Student: A phenylalanine stands out on a helix near this target's C terminus, a large ring with a cysteine about a turn away on either side. The target is a CarD-like/TRCF RNAP-interacting domain-containing protein from Lachnospiraceae, possibly just one domain of it.

Target sequence: MKTYHIGEKVVHCPEGVCEVEDICQIEMNKIKKYYYRLKPIQSNVKVVYIPIDKIEMHVRPLKTKQELEKIFCIEPEEQLICYRNPQKRMDIQNQAVREDDAVMLIQLIKMYRRKRQKNHISLGDARWLKEAECYLFSEMSEVLECDYNFLLQCAQYNQKIECA

Starting nanobody: DVQLVESGGGLVQPGGSLRLSCAASESNLSDYVMAWYRQGPGEQRELVAVIFSSGLTIYADSVKGRFTISRDNAKNMVYLLMSNLRPEDTAVYYCNRDDEPPWGQGTQVTVSS

Here is the predicted structure of the unmutated complex.
Amino acid sequence: MKTYHIGEKVVHCPEGVCEVEDICQIEMNKIKKYYYRLKPIQSNVKVVYIPIDKIEMHVRPLKTKQELEKIFCIEPEEQLICYRNPQKRMDIQNQAVREDDAVMLIQLIKMYRRKRQKNHISLGDARWLKEAECYLFSEMSEVLECDYNFLLQCAQYNQKIECA
Amino acid sequence: DVQLVESGGGLVQPGGSLRLSCAASESNLSDYVMAWYRQGPGEQRELVAVIFSSGLTIYADSVKGRFTISRDNAKNMVYLLMSNLRPEDTAVYYCNRDDEPPWGQGTQVTVSS
């Protein structure tokens, strides 16, 4: 059973990096249970409560610097095409977040940010993009010790990246 | 409060080379993501190259293959080696951490025959 300590950083799906703010007892319907109280560091959500016995279903440890740098280098493949059907597109996008598919996430984020520089994107795609950025790039910012918005700016440059 | 000082600019002919330097007086650059930017006449400042603490590098398409960003942690320096310079590389070059103020004075690179 994985336990987390107050002050520890974790990754919540879908709110991104959170700090463990407290471990507290909450009574609901005369049942007392222990919860982690998590504070997302980049999201507009102020607090997330997760029962201690469910914590592994909702959070994971941060990835390593090496893993995140490898992910950051990934460029969108040509066949990574935005489907015309909005529901199919949204299903694929939501699955990427739900399953922590970082390879798909970074490709979609780069594609949408670069497309938005030249054209409008749908409101649904823009909303998803903001959530996906928060999820993946809050973790990158924390682990790489680099500003969140700076990393997003780097991702939108149309360049061939040389990774060592 | 980190002060960054750019140097190494000058006037060169097309096809020439220059090495720009970025120095910090009060903090250890080796722990940070560092970047070079440039601003041409009448243009907005644009990102040129980035170096991560791990040594990972990123380049803008316009300079890929011609420019090399590097760091020397022993000297607390970040460099930009510019090769095969073109007139469109003429700009003031800036070094910074996170696209955050304050910006230094920069170093002028002029590529002209």

Tutor: That residue is the target's Phe150. Numbering runs sequentially along each chain, with no antibody scheme. Every structure and outcome here is computed rather than measured.

Student: Is the interaction likely to be reinforced by p.Ser54Tyr, in the binder's CDR2?

Tutor: No, it is predicted to be undermined relative to the parent, meaning the best design so far. A small hydroxyl side chain becomes a bulky aromatic one, but neither version is placed reliably on the target, so contacts cannot explain the loss.

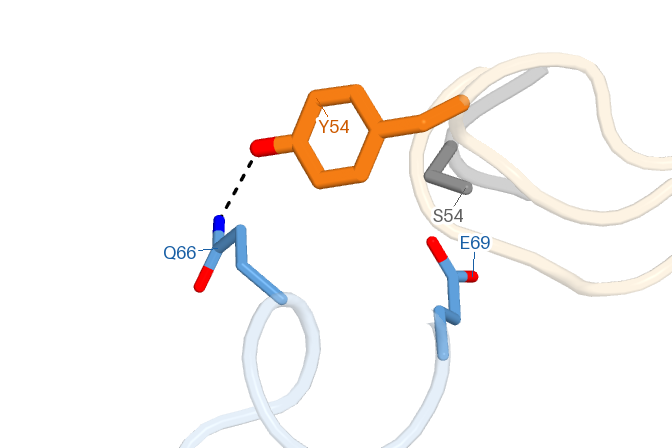
The mutation p.Ser54Tyr, with the old side chain in gray, the new one in orange, and target Gln66 and Glu69 in blue. Only one of the repeated predictions is pictured each time, with dashes for its possible hydrogen bonds; the discussion ignores those that don't recur across predictions.

Student: Does binding rise after p.Ile58Tyr, also in CDR2?

Tutor: No, predicted binding falls. A branched hydrocarbon gives way to a longer ring with a polar tip. The docking is uncertain before and after, leaving the cause open.

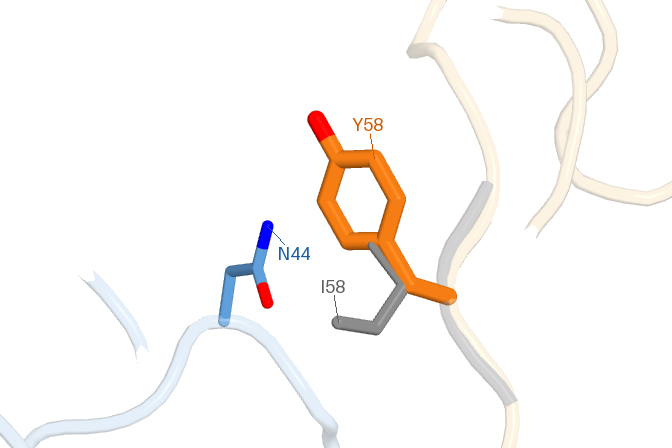
The mutation p.Ile58Tyr with target Asn44, the old binder laid onto the new pose.

Student: Does p.Thr57His, next door, leave binding intact?

Tutor: Yes, essentially untouched in the prediction. Neither threonine nor the larger histidine has dependable contacts to compare, and the starting design remains the parent.

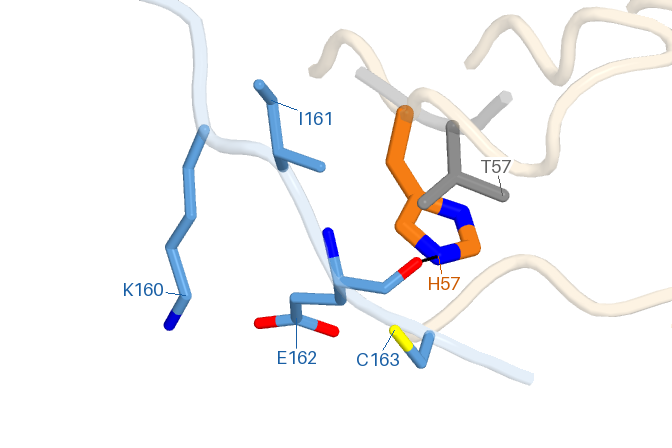
The mutation p.Thr57His with target Lys160, Ile161, Glu162 and Cys163.

Student: Does p.Asp99Leu, in CDR3, give the target a stronger partner?

Tutor: No, a weaker one, as modelled. Trading this negative charge for a hydrophobic side chain leaves the binder's placement unresolved, so there is no structural explanation.

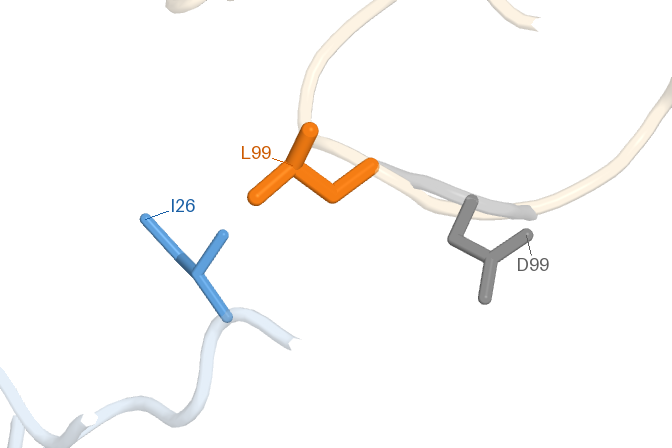
The mutation p.Asp99Leu with target Ile26, the old binder laid onto the new pose.

Student: Would the neighbouring p.Asp98Gly variant bind less well than the parent?

Tutor: No, it is predicted to bind better, and it becomes the parent. The binder now has a credible position, with Gly98 grazing target Cys146, Asp147 and Phe150. Removing the side chain may relieve crowding, repulsion from Asp147, or both.

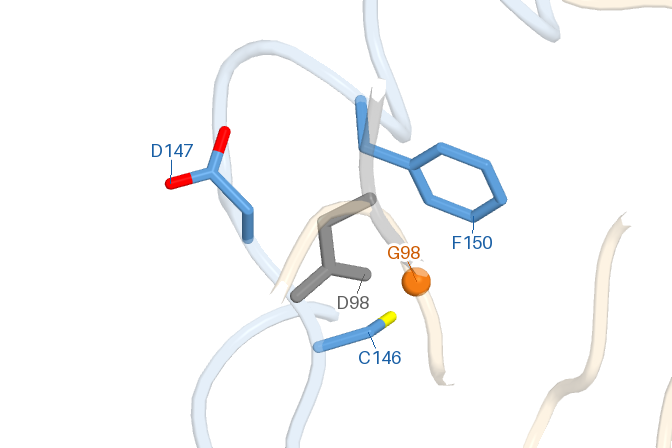
The mutation p.Asp98Gly with target Cys146, Asp147 and Phe150.

Student: Suppose p.Phe52Pro were introduced into CDR2. What would happen to binding?

Tutor: It is expected to weaken greatly. Phe52 rests against target Glu69 and Phe72, whereas the proline variant has no trustworthy placement. Proline removes the aromatic surface and constrains the backbone, and either could matter.

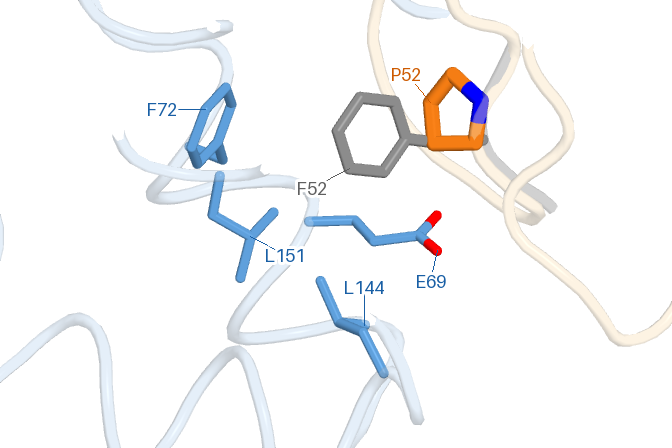
The p.Phe52Pro variant laid onto the parent's pose, with target Glu69, Phe72, Leu144 and Leu151.

Student: Is the interaction likely to be reinforced by p.Phe52Tyr?

Tutor: No, it is predicted to be severely undermined. The ring survives, yet the docking against target Glu69 and Phe72 becomes uncertain again. Perhaps the added hydroxyl lacks room or a polar partner. Phe52 stays.

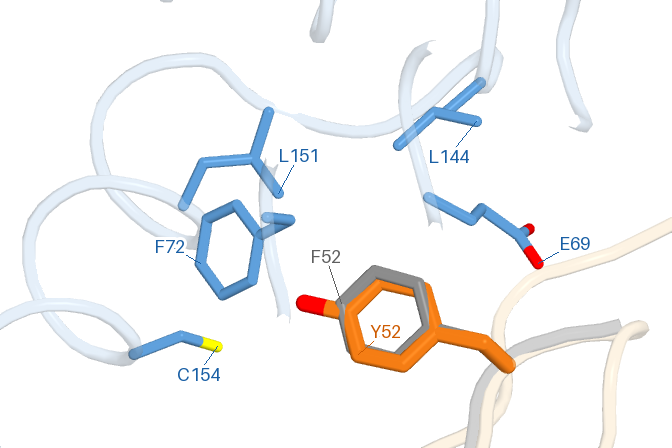
The p.Phe52Tyr variant laid onto the parent's pose, with target Glu69, Phe72, Leu144, Leu151 and Cys154.

Student: Does binding rise after p.Ile58Trp?

Tutor: No, computed binding falls. Ile58 lies against target Phe72, Tyr157 and Gln159. Tryptophan keeps the latter two, reaches Gln153 and Cys154, and hydrogen-bonds to the Gln153 backbone, but loses Phe72. Together with the earlier tyrosine trial here, this suggests that a compact aliphatic shape fits better than a ring.

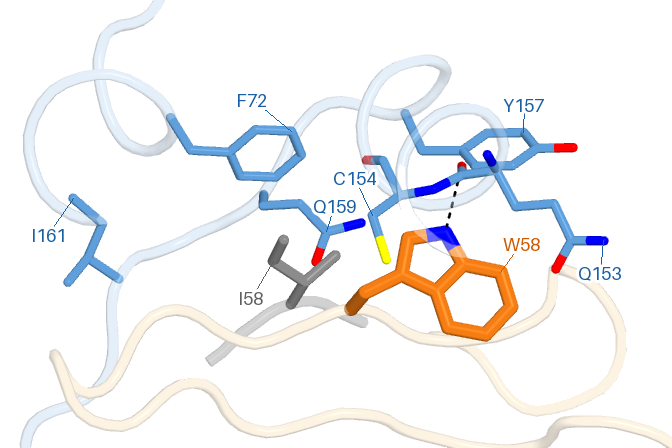
The mutation p.Ile58Trp with target Phe72, Gln153, Cys154, Tyr157 and Gln159.

Student: Does p.Val33Thr, in CDR1, leave binding intact?

Tutor: No, it impairs predicted binding. Valine touches target Cys146 and Phe150, while threonine retains only Cys146. Binder Ser54 also loses its packing against target Glu69, and binder Ile58 against Tyr157. Valine and threonine are similar in shape, so the likely trouble is a hydroxyl replacing a methyl beside a nonpolar surface.

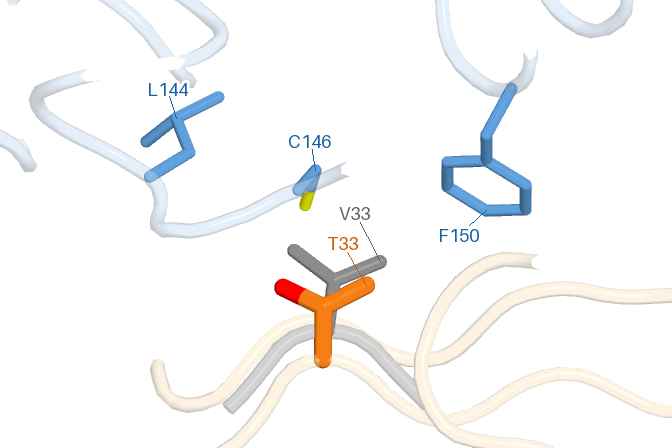
The mutation p.Val33Thr with target Leu144, Cys146 and Phe150.

Student: Does p.Gly98Phe give the target a stronger partner than the parent?

Tutor: No, a far weaker one, by prediction. Glycine just brushes target Cys146, Asp147 and Phe150. A ring could in principle pair with Phe150, but this complex has no convincing arrangement.

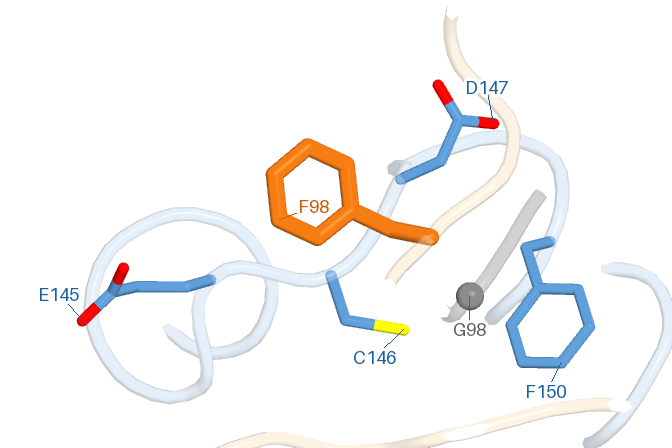
The mutation p.Gly98Phe with target Glu145, Cys146, Asp147 and Phe150.

Student: Would the p.Gly98Leu variant bind less well than the parent?

Tutor: Yes, much less well, as modelled. Leucine is smaller than phenylalanine, yet glycine's light contact again gives way to an uncertain placement. The difficulty seems to extend beyond rings.

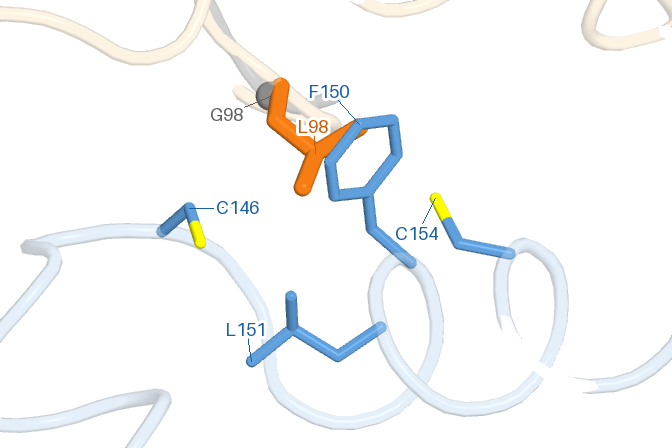
The p.Gly98Leu variant laid onto the parent's pose, with target Cys146, Phe150, Leu151 and Cys154.

Student: Suppose p.Gly98Tyr were introduced. What would happen?

Tutor: Binding is expected to weaken sharply. A polar tip on the ring does not restore reliable docking. Glycine's sparse contacts may reflect a close backbone approach, with little space to fill.

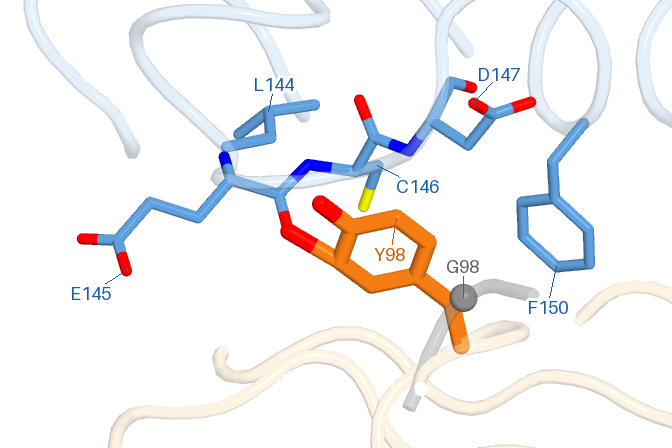
The mutation p.Gly98Tyr with target Leu144, Glu145, Cys146, Asp147 and Phe150.

Student: Is the interaction likely to be reinforced by p.Ser53Thr, in CDR2?

Tutor: Yes, it is predicted to be reinforced, and the mutation is carried forward. Both residues hydrogen-bond to target Glu69 through backbone and side chain. Elsewhere, binder Ile58 gains contact with target Cys154. The extra methyl may steady the loop while preserving the hydroxyl, though the unchanged local bonds do not explain the gain.

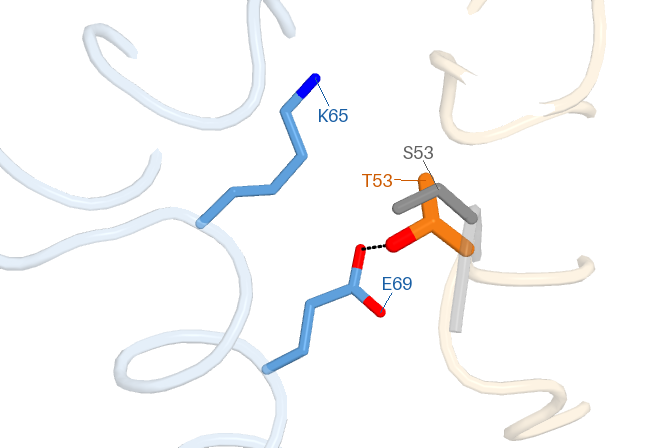
The mutation p.Ser53Thr with target Lys65 and Glu69.

Student: Does binding rise after p.Glu100Leu, in CDR3?

Tutor: Yes, predicted binding rises, making this the parent. Glutamate only skims target Glu145, Cys146 and Asp147. Leucine settles against Cys146 and Asp147, although binder Val33 loses Cys146. The benefit plausibly comes from adding packing while removing a negative charge beside an acidic loop.

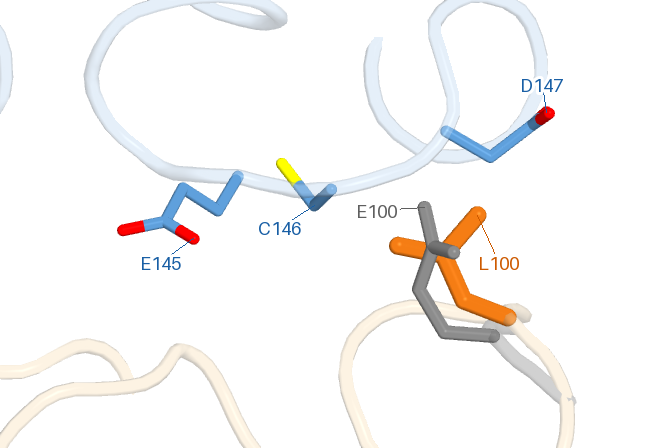
The mutation p.Glu100Leu with target Glu145, Cys146 and Asp147.

Student: Does p.Gly98Met leave binding intact?

Tutor: No, it greatly impairs modelled binding. In this parent, Gly98 forms a backbone-to-backbone hydrogen bond with target Asp147. Methionine exchanges that for contact with Cys146 and Phe150. Binder Val33 regains Cys146 but loses Phe150, while binder Tyr32 and Thr53 lose target Glu145 and Lys65, respectively. Even a flexible side chain seems to obstruct the approach, consistent with glycine outperforming everything else tried here.

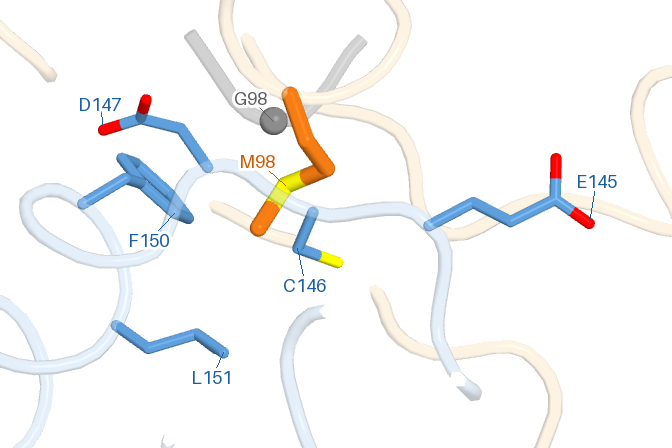
The mutation p.Gly98Met with target Glu145, Cys146, Asp147, Phe150 and Leu151.

Student: Does p.Asp99Tyr give the target a stronger partner?

Tutor: No, a roughly equivalent one in the prediction, so the parent stays. Asp99 touches target Phe150 but sits near the similarly charged Asp147. Tyrosine removes that repulsion and lies against both. Binder Val33 regains target Cys146, and binder Thr57 hydrogen-bonds to the target's Lys160 backbone. However, binder Tyr32 and Phe52 lose target Glu145 and Leu144, respectively, so gains and losses may cancel.

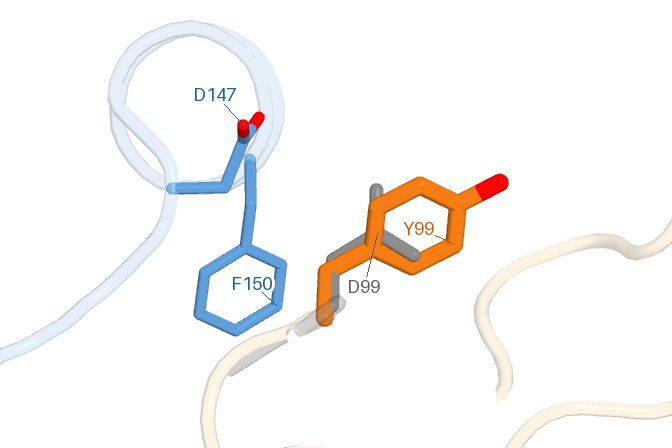
The mutation p.Asp99Tyr with target Asp147 and Phe150.

Student: Would the p.Asp99Gly variant bind less well than the parent?

Tutor: No, it is predicted to bind better, and it is kept. Glycine removes the charge and makes only glancing contact with target Asp147 and Phe150. Binder Val33 recovers target Cys146, while binder Tyr32 loses Glu145. Charge relief cannot be the whole story, since tyrosine changes little and leucine does worse, albeit in the starting design. Small size or backbone freedom probably matters too.

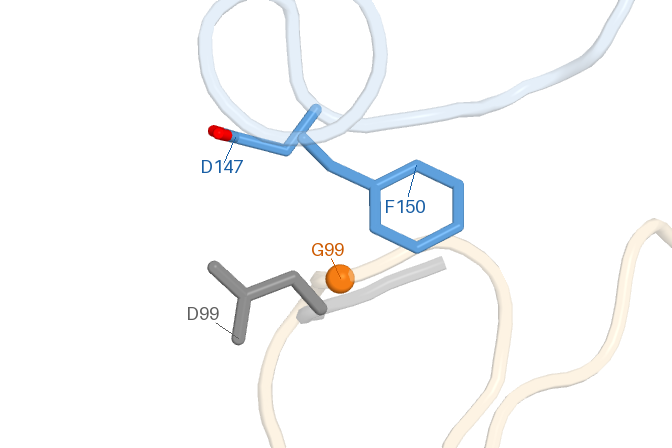
The mutation p.Asp99Gly with target Asp147 and Phe150.

Student: Which design comes out best overall?

Tutor: The one combining p.Ser53Thr, p.Asp98Gly, p.Asp99Gly and p.Glu100Leu. Its predicted binding is far better than the start's, and its interface is confidently modelled.

Final sequence: DVQLVESGGGLVQPGGSLRLSCAASESNLSDYVMAWYRQGPGEQRELVAVIFTSGLTIYADSVKGRFTISRDNAKNMVYLLMSNLRPEDTAVYYCNRGGLPPWGQGTQVTVSS

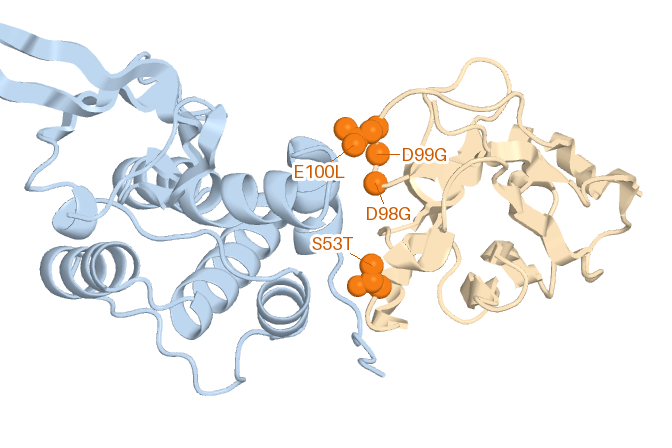
The whole final complex, with the target pale blue, the binder pale orange, and side chains differing from the start as orange spheres.

Student: So what does this target want from a binder?

Tutor: The predictions favor a nonpolar surface around target Phe150, supplied by binder Val33, Ala35, Tyr37, Leu47 and Val50, though only Val33 is tested. In CDR2, they favor Phe52 against target Glu69 and Phe72, Thr53 hydrogen-bonding to Glu69 alongside binder Ser54, and aliphatic Ile58 against target Phe72, Tyr157 and Gln159.

Facing the target's acidic loop, they favor an uncharged stretch of CDR3: Gly98 for the backbone bond to Asp147, a minimal Gly99, and Leu100 for packing against Cys146 and Asp147. They disfavor acidic residues in that stretch, bulk at binder position 98, a hydroxyl at 33, proline or tyrosine at 52, tyrosine at 54, and large rings at 58.